The starting design is a 114-residue nanobody that meets its target, a lipoyl-binding domain-containing protein from Corynebacterium, with all three CDR loops. Every structure and binding outcome here is a computed prediction, and none comes from an assay.

Target sequence: MIGPLNVYDSRTSDLTVCAGGSSRPGAVRVTLPFMDIFAPFAGHVRFEASDGQTVTTGDRLAVVEAVKVEAVVAAPGPGVVQRGSVEDFSRVDGGDLILRLTALPEPGQ

Starting nanobody: QVQLVESGGGLVQAEGSLRLSCLVSGDSFSKYAMGWYRQAPGKQREFVARIARFGRTKYADSVRGRFTISKDNSKKTLYLQMGSLQPEDTAVYYCRLDSLDGYWGQGTQVTVSS

This is the structural model for those sequences.
């Protein structure tokens, strides 16, 4: 049976930054959207994006290889790559988290 | 924020059984793989069992056949059924949610007496 495999999930993370240049100093909480990127099936992962790399929609992030099948995992949207603990050429199961894309803060707002 | 709270630890005689529970707060349950780890005094934390997001399980060799990991999505709870317990299973048991940020529970003590 083949069911849908979610290869990403959007969430937010909280950041605390200090506001500067005003008579009211204080911390400003900034929430950045992120997308978790999951392996589509069991196999060996080969990363094509580096930690800290900026990507746009469609950029290749990784390849997951099984015996006679491979899948390119492409960026579903723009962001900055965060590599986790999964190493190149390591084995993963379907649905395992392999990396995250975090949006950059919007300038000027 | 995600919080993980373990329960079900205690003192048990050898060959006994315990079931550990890990209640996950928030809406992250089922989105990531989850697992159990343990740490005995003077040892490094070691892998015990893992259940992948879609249900595949893995076990450390030392517990295979004796322990069973499972989850109940409606209760947002991860379980570890431990059978045929031996004194070397004595440790603090931790649950973990395998997100990039990594969330750990506080741990629950399991003590197996002779």
């Amino acid at each position: 049976m083949i069911g849908p495999l979610n290869v990403y999930d959007s969430r937010t993370s909280d950041l605390t930054v200090c506001a500067g240049g005003s008579s009211r100093p204080g911390a400003v909480r900034v929430t950045l959207p992120f997308m978790d990127i999951f392996a589509p099936f069991a196999g060996h992962v080969r990363f094509e994006a580096s930690d800290g790399q900026t990507v746009t929609t469609g950029d290749r992030l990784a390849v997951v290889e099984a015996v006679k099948v491979e899948a390119v995992v492409a960026a579903p949207g723009p962001g900055v790559v965060q590599r986790g603990s999964v190493e190149d050429f390591s084995r993963v199961d379907g649905g395992d988290l392999i990396l995250r894309l975090t949006a950059l803060p919007e300038p000027g707002q | 924020q995600v919080q993980l709270v373990e329960s079900g630890g205690g003192l048990v005689q050898a060959e006994g059984s315990l079931r550990l529970s890990c209640l996950v707060s928030g809406d992250s349950f089922s989105k990531y793989a989850m697992g159990w780890y343990r740490q005995a005094p003077g040892k490094q934390r070691e892998f015990v069992a893992r259940i992948a997001r879609f249900g595949r399980t893995k076990y450390a060799d030392s517990v295979r056949g004796r322990f069973t990991i499972s989850k109940d999505n409606s209760k947002k709870t991860l379980y570890l059924q431990m059978g045929s317990l031996q004194p070397e299973d004595t440790a603090v048991y931790y649950c973990r949610l395998d997100s990039l940020d990594g969330y750990w529970g506080q741990g629950t003590q399991v003590t197996v007496s002779s």

Residues are numbered sequentially along each chain, without an antibody numbering scheme. In CDR1, D27 and S28 engage target R11, K31 forms a salt bridge with target D9, and Y32 lies against target D36 and F38. In CDR2, R50 pairs with target D96, R56 and K58 pair with target D93, R53 rests on target F38, and F54 covers target G94 and G95. In CDR3, L100 sits among target Q82, G84, L97 and R100. Each variant is made from the best design so far, the incumbent, and compared with it. All changes are in the nanobody.

The first variant combines K58R, at the lysine paired with target D93, and G102V, at a CDR3 glycine with no lasting contact. It is predicted to bind better and becomes the incumbent. R58 keeps the salt bridge, and V102 grazes target S85. Arginine may hold the carboxylate better, or valine may stiffen the loop, but the two effects are not separated.

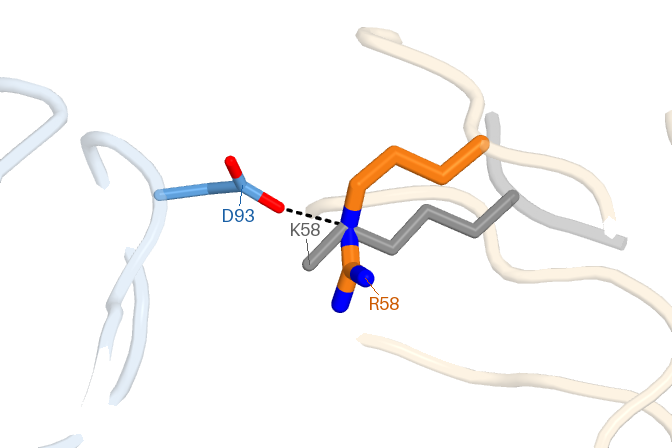
K58R beside target D93, with the old side chain in gray, the new one in orange and the target in blue. These views use one predicted model apiece and draw its polar contacts as dashes; some don't hold up in repeat predictions, and the text doesn't count them.

S99D and L100Y come together in CDR3. S99 only brushes target L97 and R100, while L100 nestles among target Q82, R83, G84, L97, L99 and R100. This variant is a far poorer predicted binder. D99 gains a salt bridge with target R100, but Y100 loses touch with target R83 and L99. The ring may fit this hollow less well than leucine, or the new charge may cost more than its bridge returns.

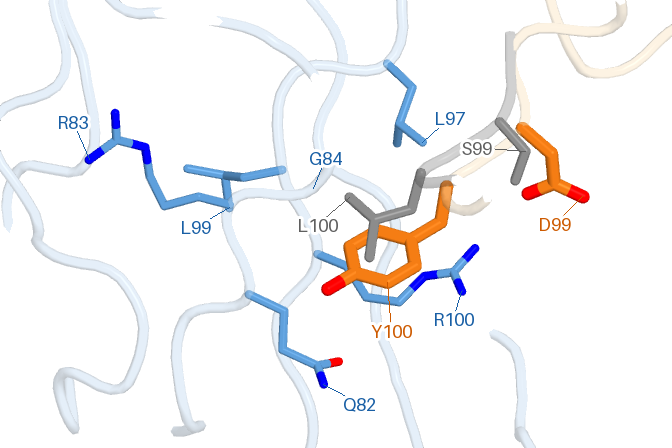
S99D and L100Y with target Q82, R83, G84, L97, L99 and R100.

R53L and R56Y replace two CDR2 arginines. In the incumbent, R53 lies against target F38 and G95, and R56 sits near the like charge of target R91. Predicted binding is much worse. L53 reaches only G95, Y56 has no lasting partner, and nanobody Y32 loses its packing against target D36 and its hydrogen bond to target R100. Losing the F38 contact and positive charge near an acidic surface probably outweighs any relief from repulsion.

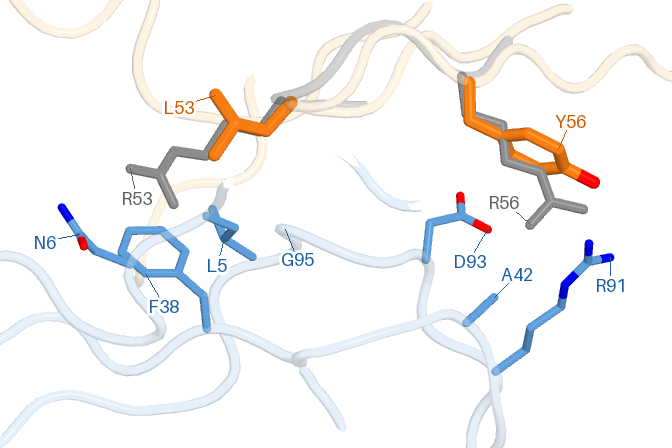
R53L and R56Y near target F38, R91, D93 and G95.

The next variant carries Y32W and R50F. Y32 hydrogen-bonds to target R11, D36 and R100 and lies against D36, F38 and L97, while R50 bridges to target D93 and D96. By the model, the variant is far less likely to bind. It cannot be placed reliably on the target, so its contacts are unknown. Losing either the tyrosine hydroxyl or the arginine's charge could be responsible.

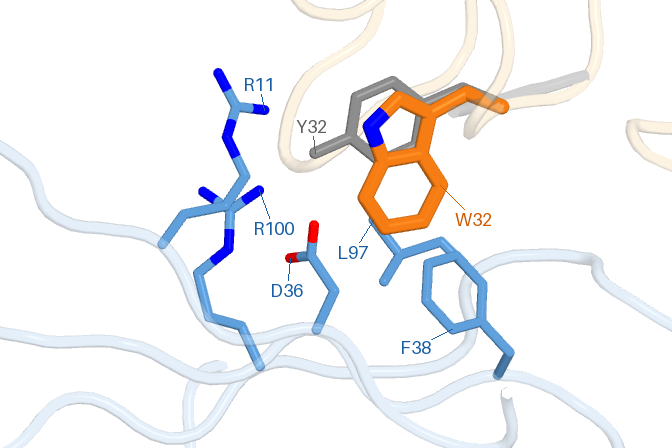
Y32W, laid onto the earlier design's pose, with target R11, D36, F38, L97 and R100.

Y32G, made alone, removes that same tyrosine side chain from between target D36, F38 and L97. The change is computed to be unfavorable. Glycine keeps no lasting contact, which suggests that the ring and its hydroxyl contribute to the interface.

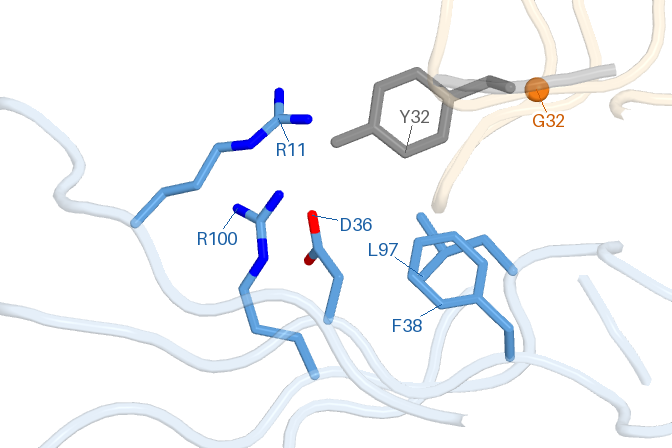
Y32G with target R11, D36, F38, L97 and R100.

S28G alters a CDR1 serine that has no lasting contact in the incumbent, and D98W a CDR3 aspartate that just grazes target L97. The pair is predicted to bind worse. G28 stays clear of the target, and W98, for all its size, still only grazes L97. The contacts do not explain the loss.

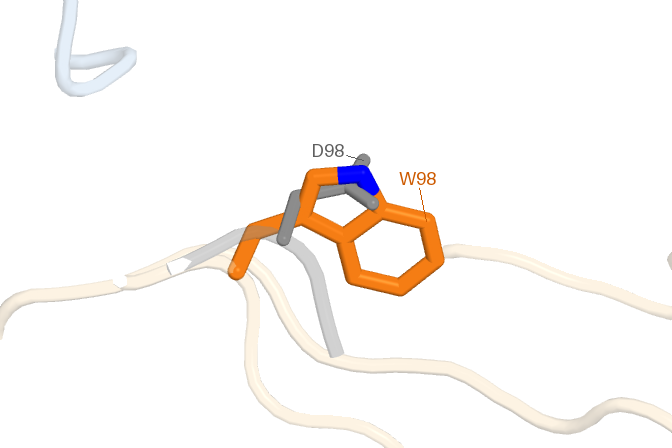
D98W, with no target residue close enough to be drawn.

D98T and S99K change neighboring residues that lightly touch target L97 and, for S99, target R100. The result is a poorer predicted binder. Both new side chains skim target S85, and K99 also skims L97. Nanobody Y32 loses its packing against target D36 and F38 and its hydrogen bond to target R100, so this stretch of CDR3 may help position the tyrosine.

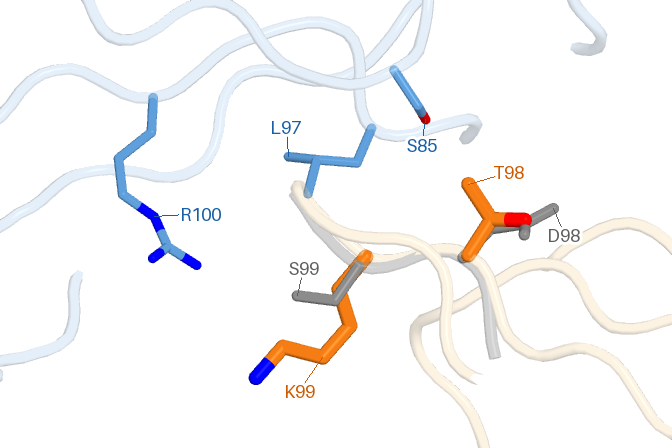
D98T and S99K near target S85, L97 and R100.

F54Q replaces the CDR2 ring that rests on target G95. Predicted binding is about the same, and the incumbent stays. Q54 lightly touches target G94 and G95, while nanobody R53 leaves G95 and R56 moves away from target R91. The ring appears dispensable, though reduced repulsion could be masking a small loss.

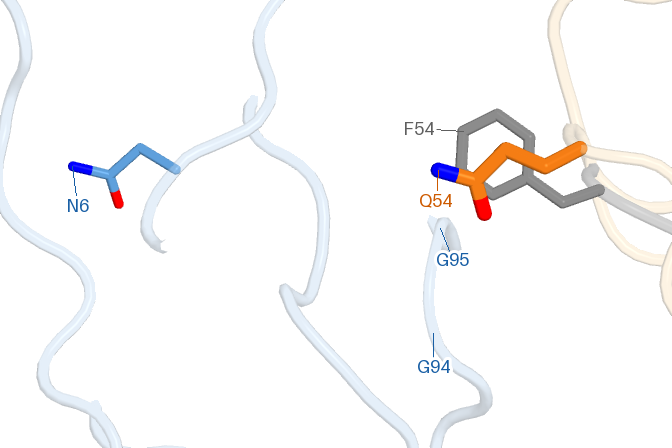
F54Q beside target N6, G94 and G95.

D27F changes a CDR1 aspartate with no lasting contact in the incumbent, and D98S changes the one grazing target L97. Together they are computed to be strongly unfavorable. Neither new residue holds the target. R56 moves away from target R91, but Y32 again loses its packing against target D36 and its hydrogen bond to target R100. An indirect effect through loop shape is plausible.

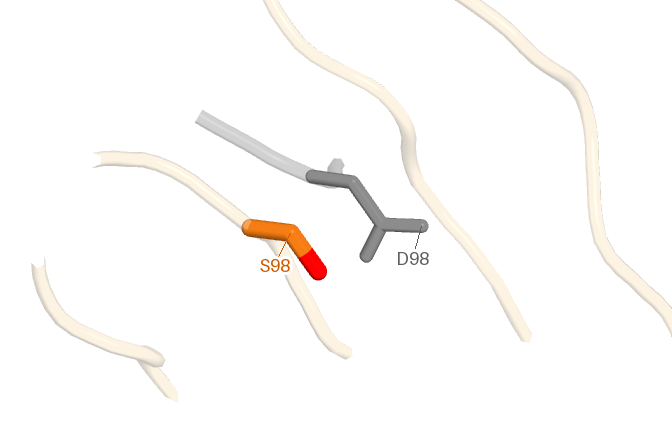
D98S, with no target residue near enough to appear.

K31Y replaces a lysine that now lies against target R11 despite their like charges, and R58K restores the original partner of target D93. This variant is less likely to bind, by the model. Y31 spreads over target D9, R11, D36 and F38, and K58 keeps its salt bridge. Nanobody R53 trades target G95 for a bridge to target D9, and R56 leaves target R91. The wider contact may not make up for lost charge at position 31, or the reversion at 58 may be the cost.

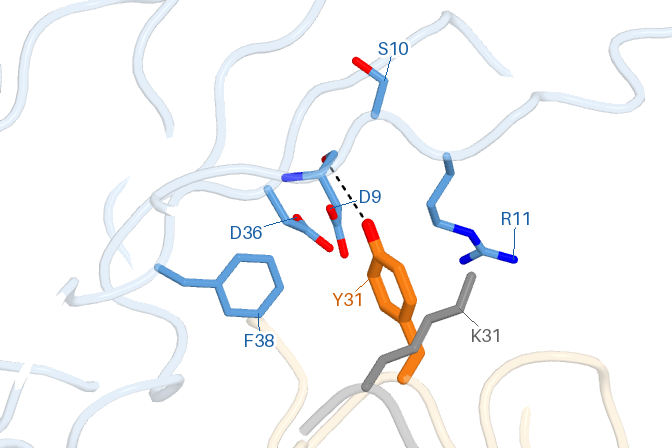
K31Y with target D9, S10, R11, D36 and F38.

K31R changes only that lysine beside target R11. It is predicted to bind better and is carried forward as the incumbent. R31 lies along target D9, R11 and D36, forms salt bridges with both aspartates and hydrogen-bonds to the D9 backbone. Its broad guanidinium group can span carboxylates that lysine was not engaging, which likely outweighs the continuing repulsion from R11.

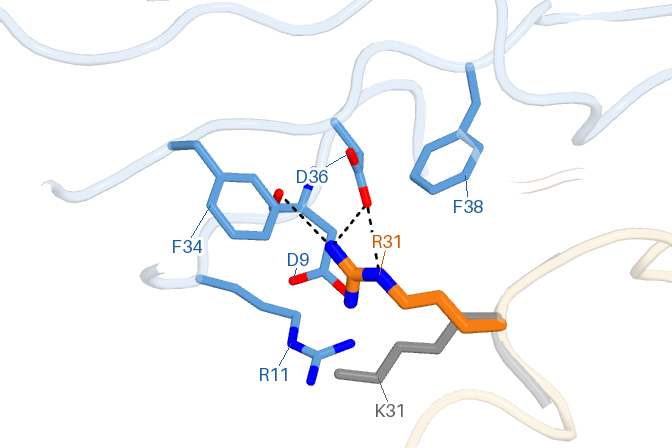
K31R with target D9, R11, F34, D36 and F38.

Y32L and L100F swap aromatic and aliphatic character at two sites. Y32 hydrogen-bonds to target D36 and R100 and contacts F38 and L97, while L100 fills the hollow that includes target L97 and L99. The variant is a poorer predicted binder. L32 retains only L97, and F100 gains target R83 but loses L99. Nanobody R31 also loses its packing and backbone hydrogen bond with target D9, and R53 leaves target F38. The missing tyrosine is a likely cause, though the phenylalanine may share the blame.

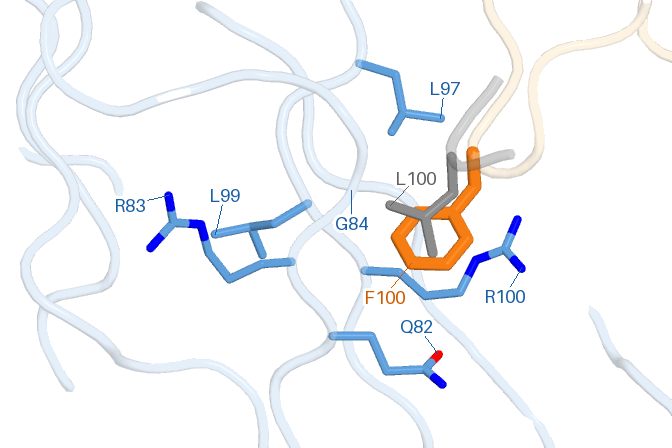
L100F among target Q82, R83, G84, L97, L99 and R100.

S28D and S99T replace two serines, the first without a lasting contact and the second brushing target L97 and R100. By the model, binding becomes less likely. D28 forms a salt bridge with target R11, and T99 brushes only L97. These contacts leave the decline unexplained, but a new salt bridge evidently does not guarantee a predicted gain.

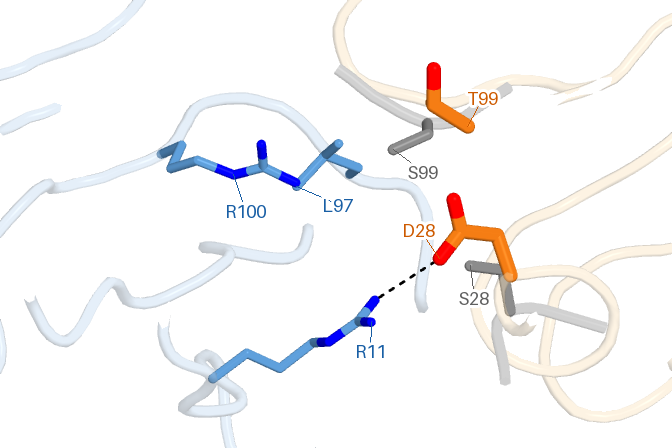
S28D and S99T with target R11, L97 and R100.

Y32K puts lysine in place of the tyrosine that touches target D36, F38, L97 and R100. This single change is predicted to bind far worse. K32 finds no lasting partner, even with D36 nearby. Nanobody R31 loses its bridge to D36, along with its packing and backbone hydrogen bond at target D9. The tyrosine probably supports its neighbor, and a positive charge may be unwelcome between target R11 and R100.

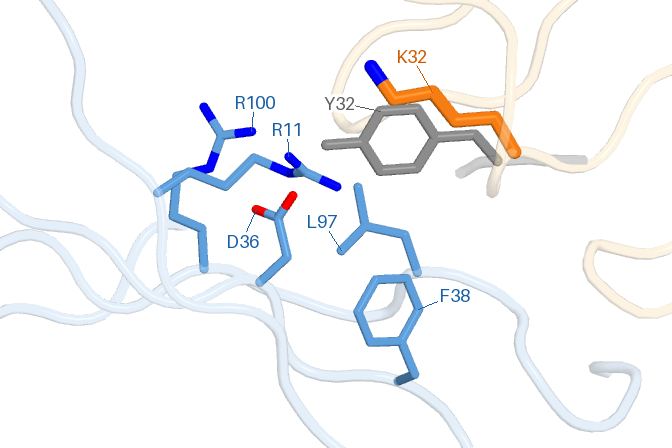
Y32K with target R11, D36, F38, L97 and R100.

F29V in CDR1 and D101Y in CDR3 both alter residues with no lasting target contact. The combination is computed to be favorable and becomes the incumbent. V29 remains off the target, Y101 settles against target G84, and the backbone of nanobody V102 gains a hydrogen bond to target S85. In exchange, R31 loses its hydrogen bond to the target D9 backbone, A52 leaves target D93 and F54 leaves target G95. Closer seating of CDR3 may explain the gain, although neither change is tested alone.

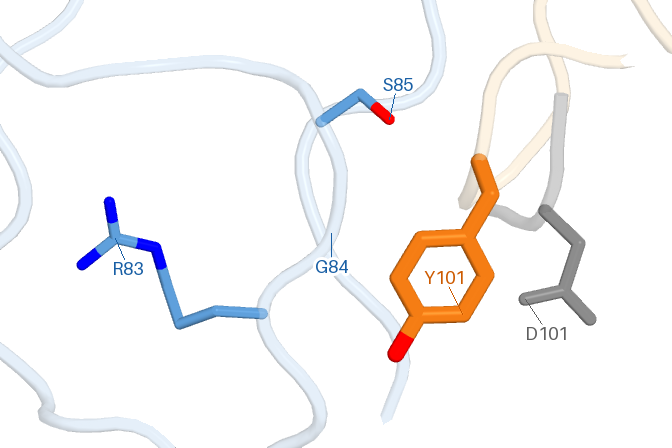
D101Y beside target R83, G84 and S85.

R31D and Y32K replace the arginine that bridges target D9 and D36 and the tyrosine that rests on target D36, F38 and L97. The variant is much less likely to bind, by the model. D31 holds nothing, and K32 touches L97 while sitting near the like charge of target R11. Aspartate is probably repelled by this acidic pair, but Y32K already gives a large predicted loss by itself.

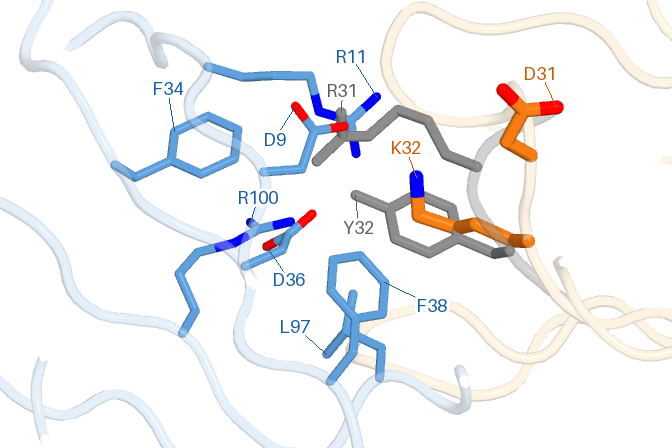
R31D and Y32K with target D9, R11, F34, D36, F38, L97 and R100.

The best design overall carries F29V, K31R, K58R, D101Y and G102V. It is predicted to bind far better than the starting nanobody, and its interface is modelled with confidence.

Final nanobody: QVQLVESGGGLVQAEGSLRLSCLVSGDSVSRYAMGWYRQAPGKQREFVARIARFGRTRYADSVRGRFTISKDNSKKTLYLQMGSLQPEDTAVYYCRLDSLYVYWGQGTQVTVSS

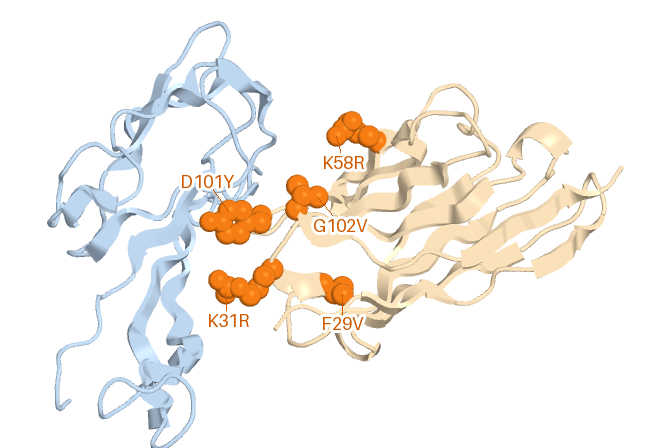
The whole final complex, with the target in pale blue, the nanobody in pale orange and the side chains that differ from the start as orange spheres.

The predictions favor a binder that offers arginine to the target's acidic patches. Nanobody R31 spans target D9 and D36 and is the only improvement isolated to one change. In the final design, R53 also reaches target D9 and rests on F38, R50 pairs with target D93 and D96, and R58 pairs with D93, while D27 meets target R11. Position 32 is best left as tyrosine, whose ring and hydroxyl suit the mixed surface of target D36, F38, L97 and R100. In CDR3, the predictions favor leucine at 100 for the hollow around target L97 and L99, followed by Y101 against target G84 and a backbone that hydrogen-bonds to target S85.

The predictions argue against replacing Y32, especially with lysine. With less certainty, since the changes come in pairs, they also argue against stripping arginines from CDR2, putting a ring at 100, or adding acids at 28 or 99 just to gain a salt bridge. Positions 28, 98 and 99 make little contact, yet every variant that alters them is a poorer predicted binder. Position 54, which accepts glutamine with little predicted effect, looks the safer place to vary.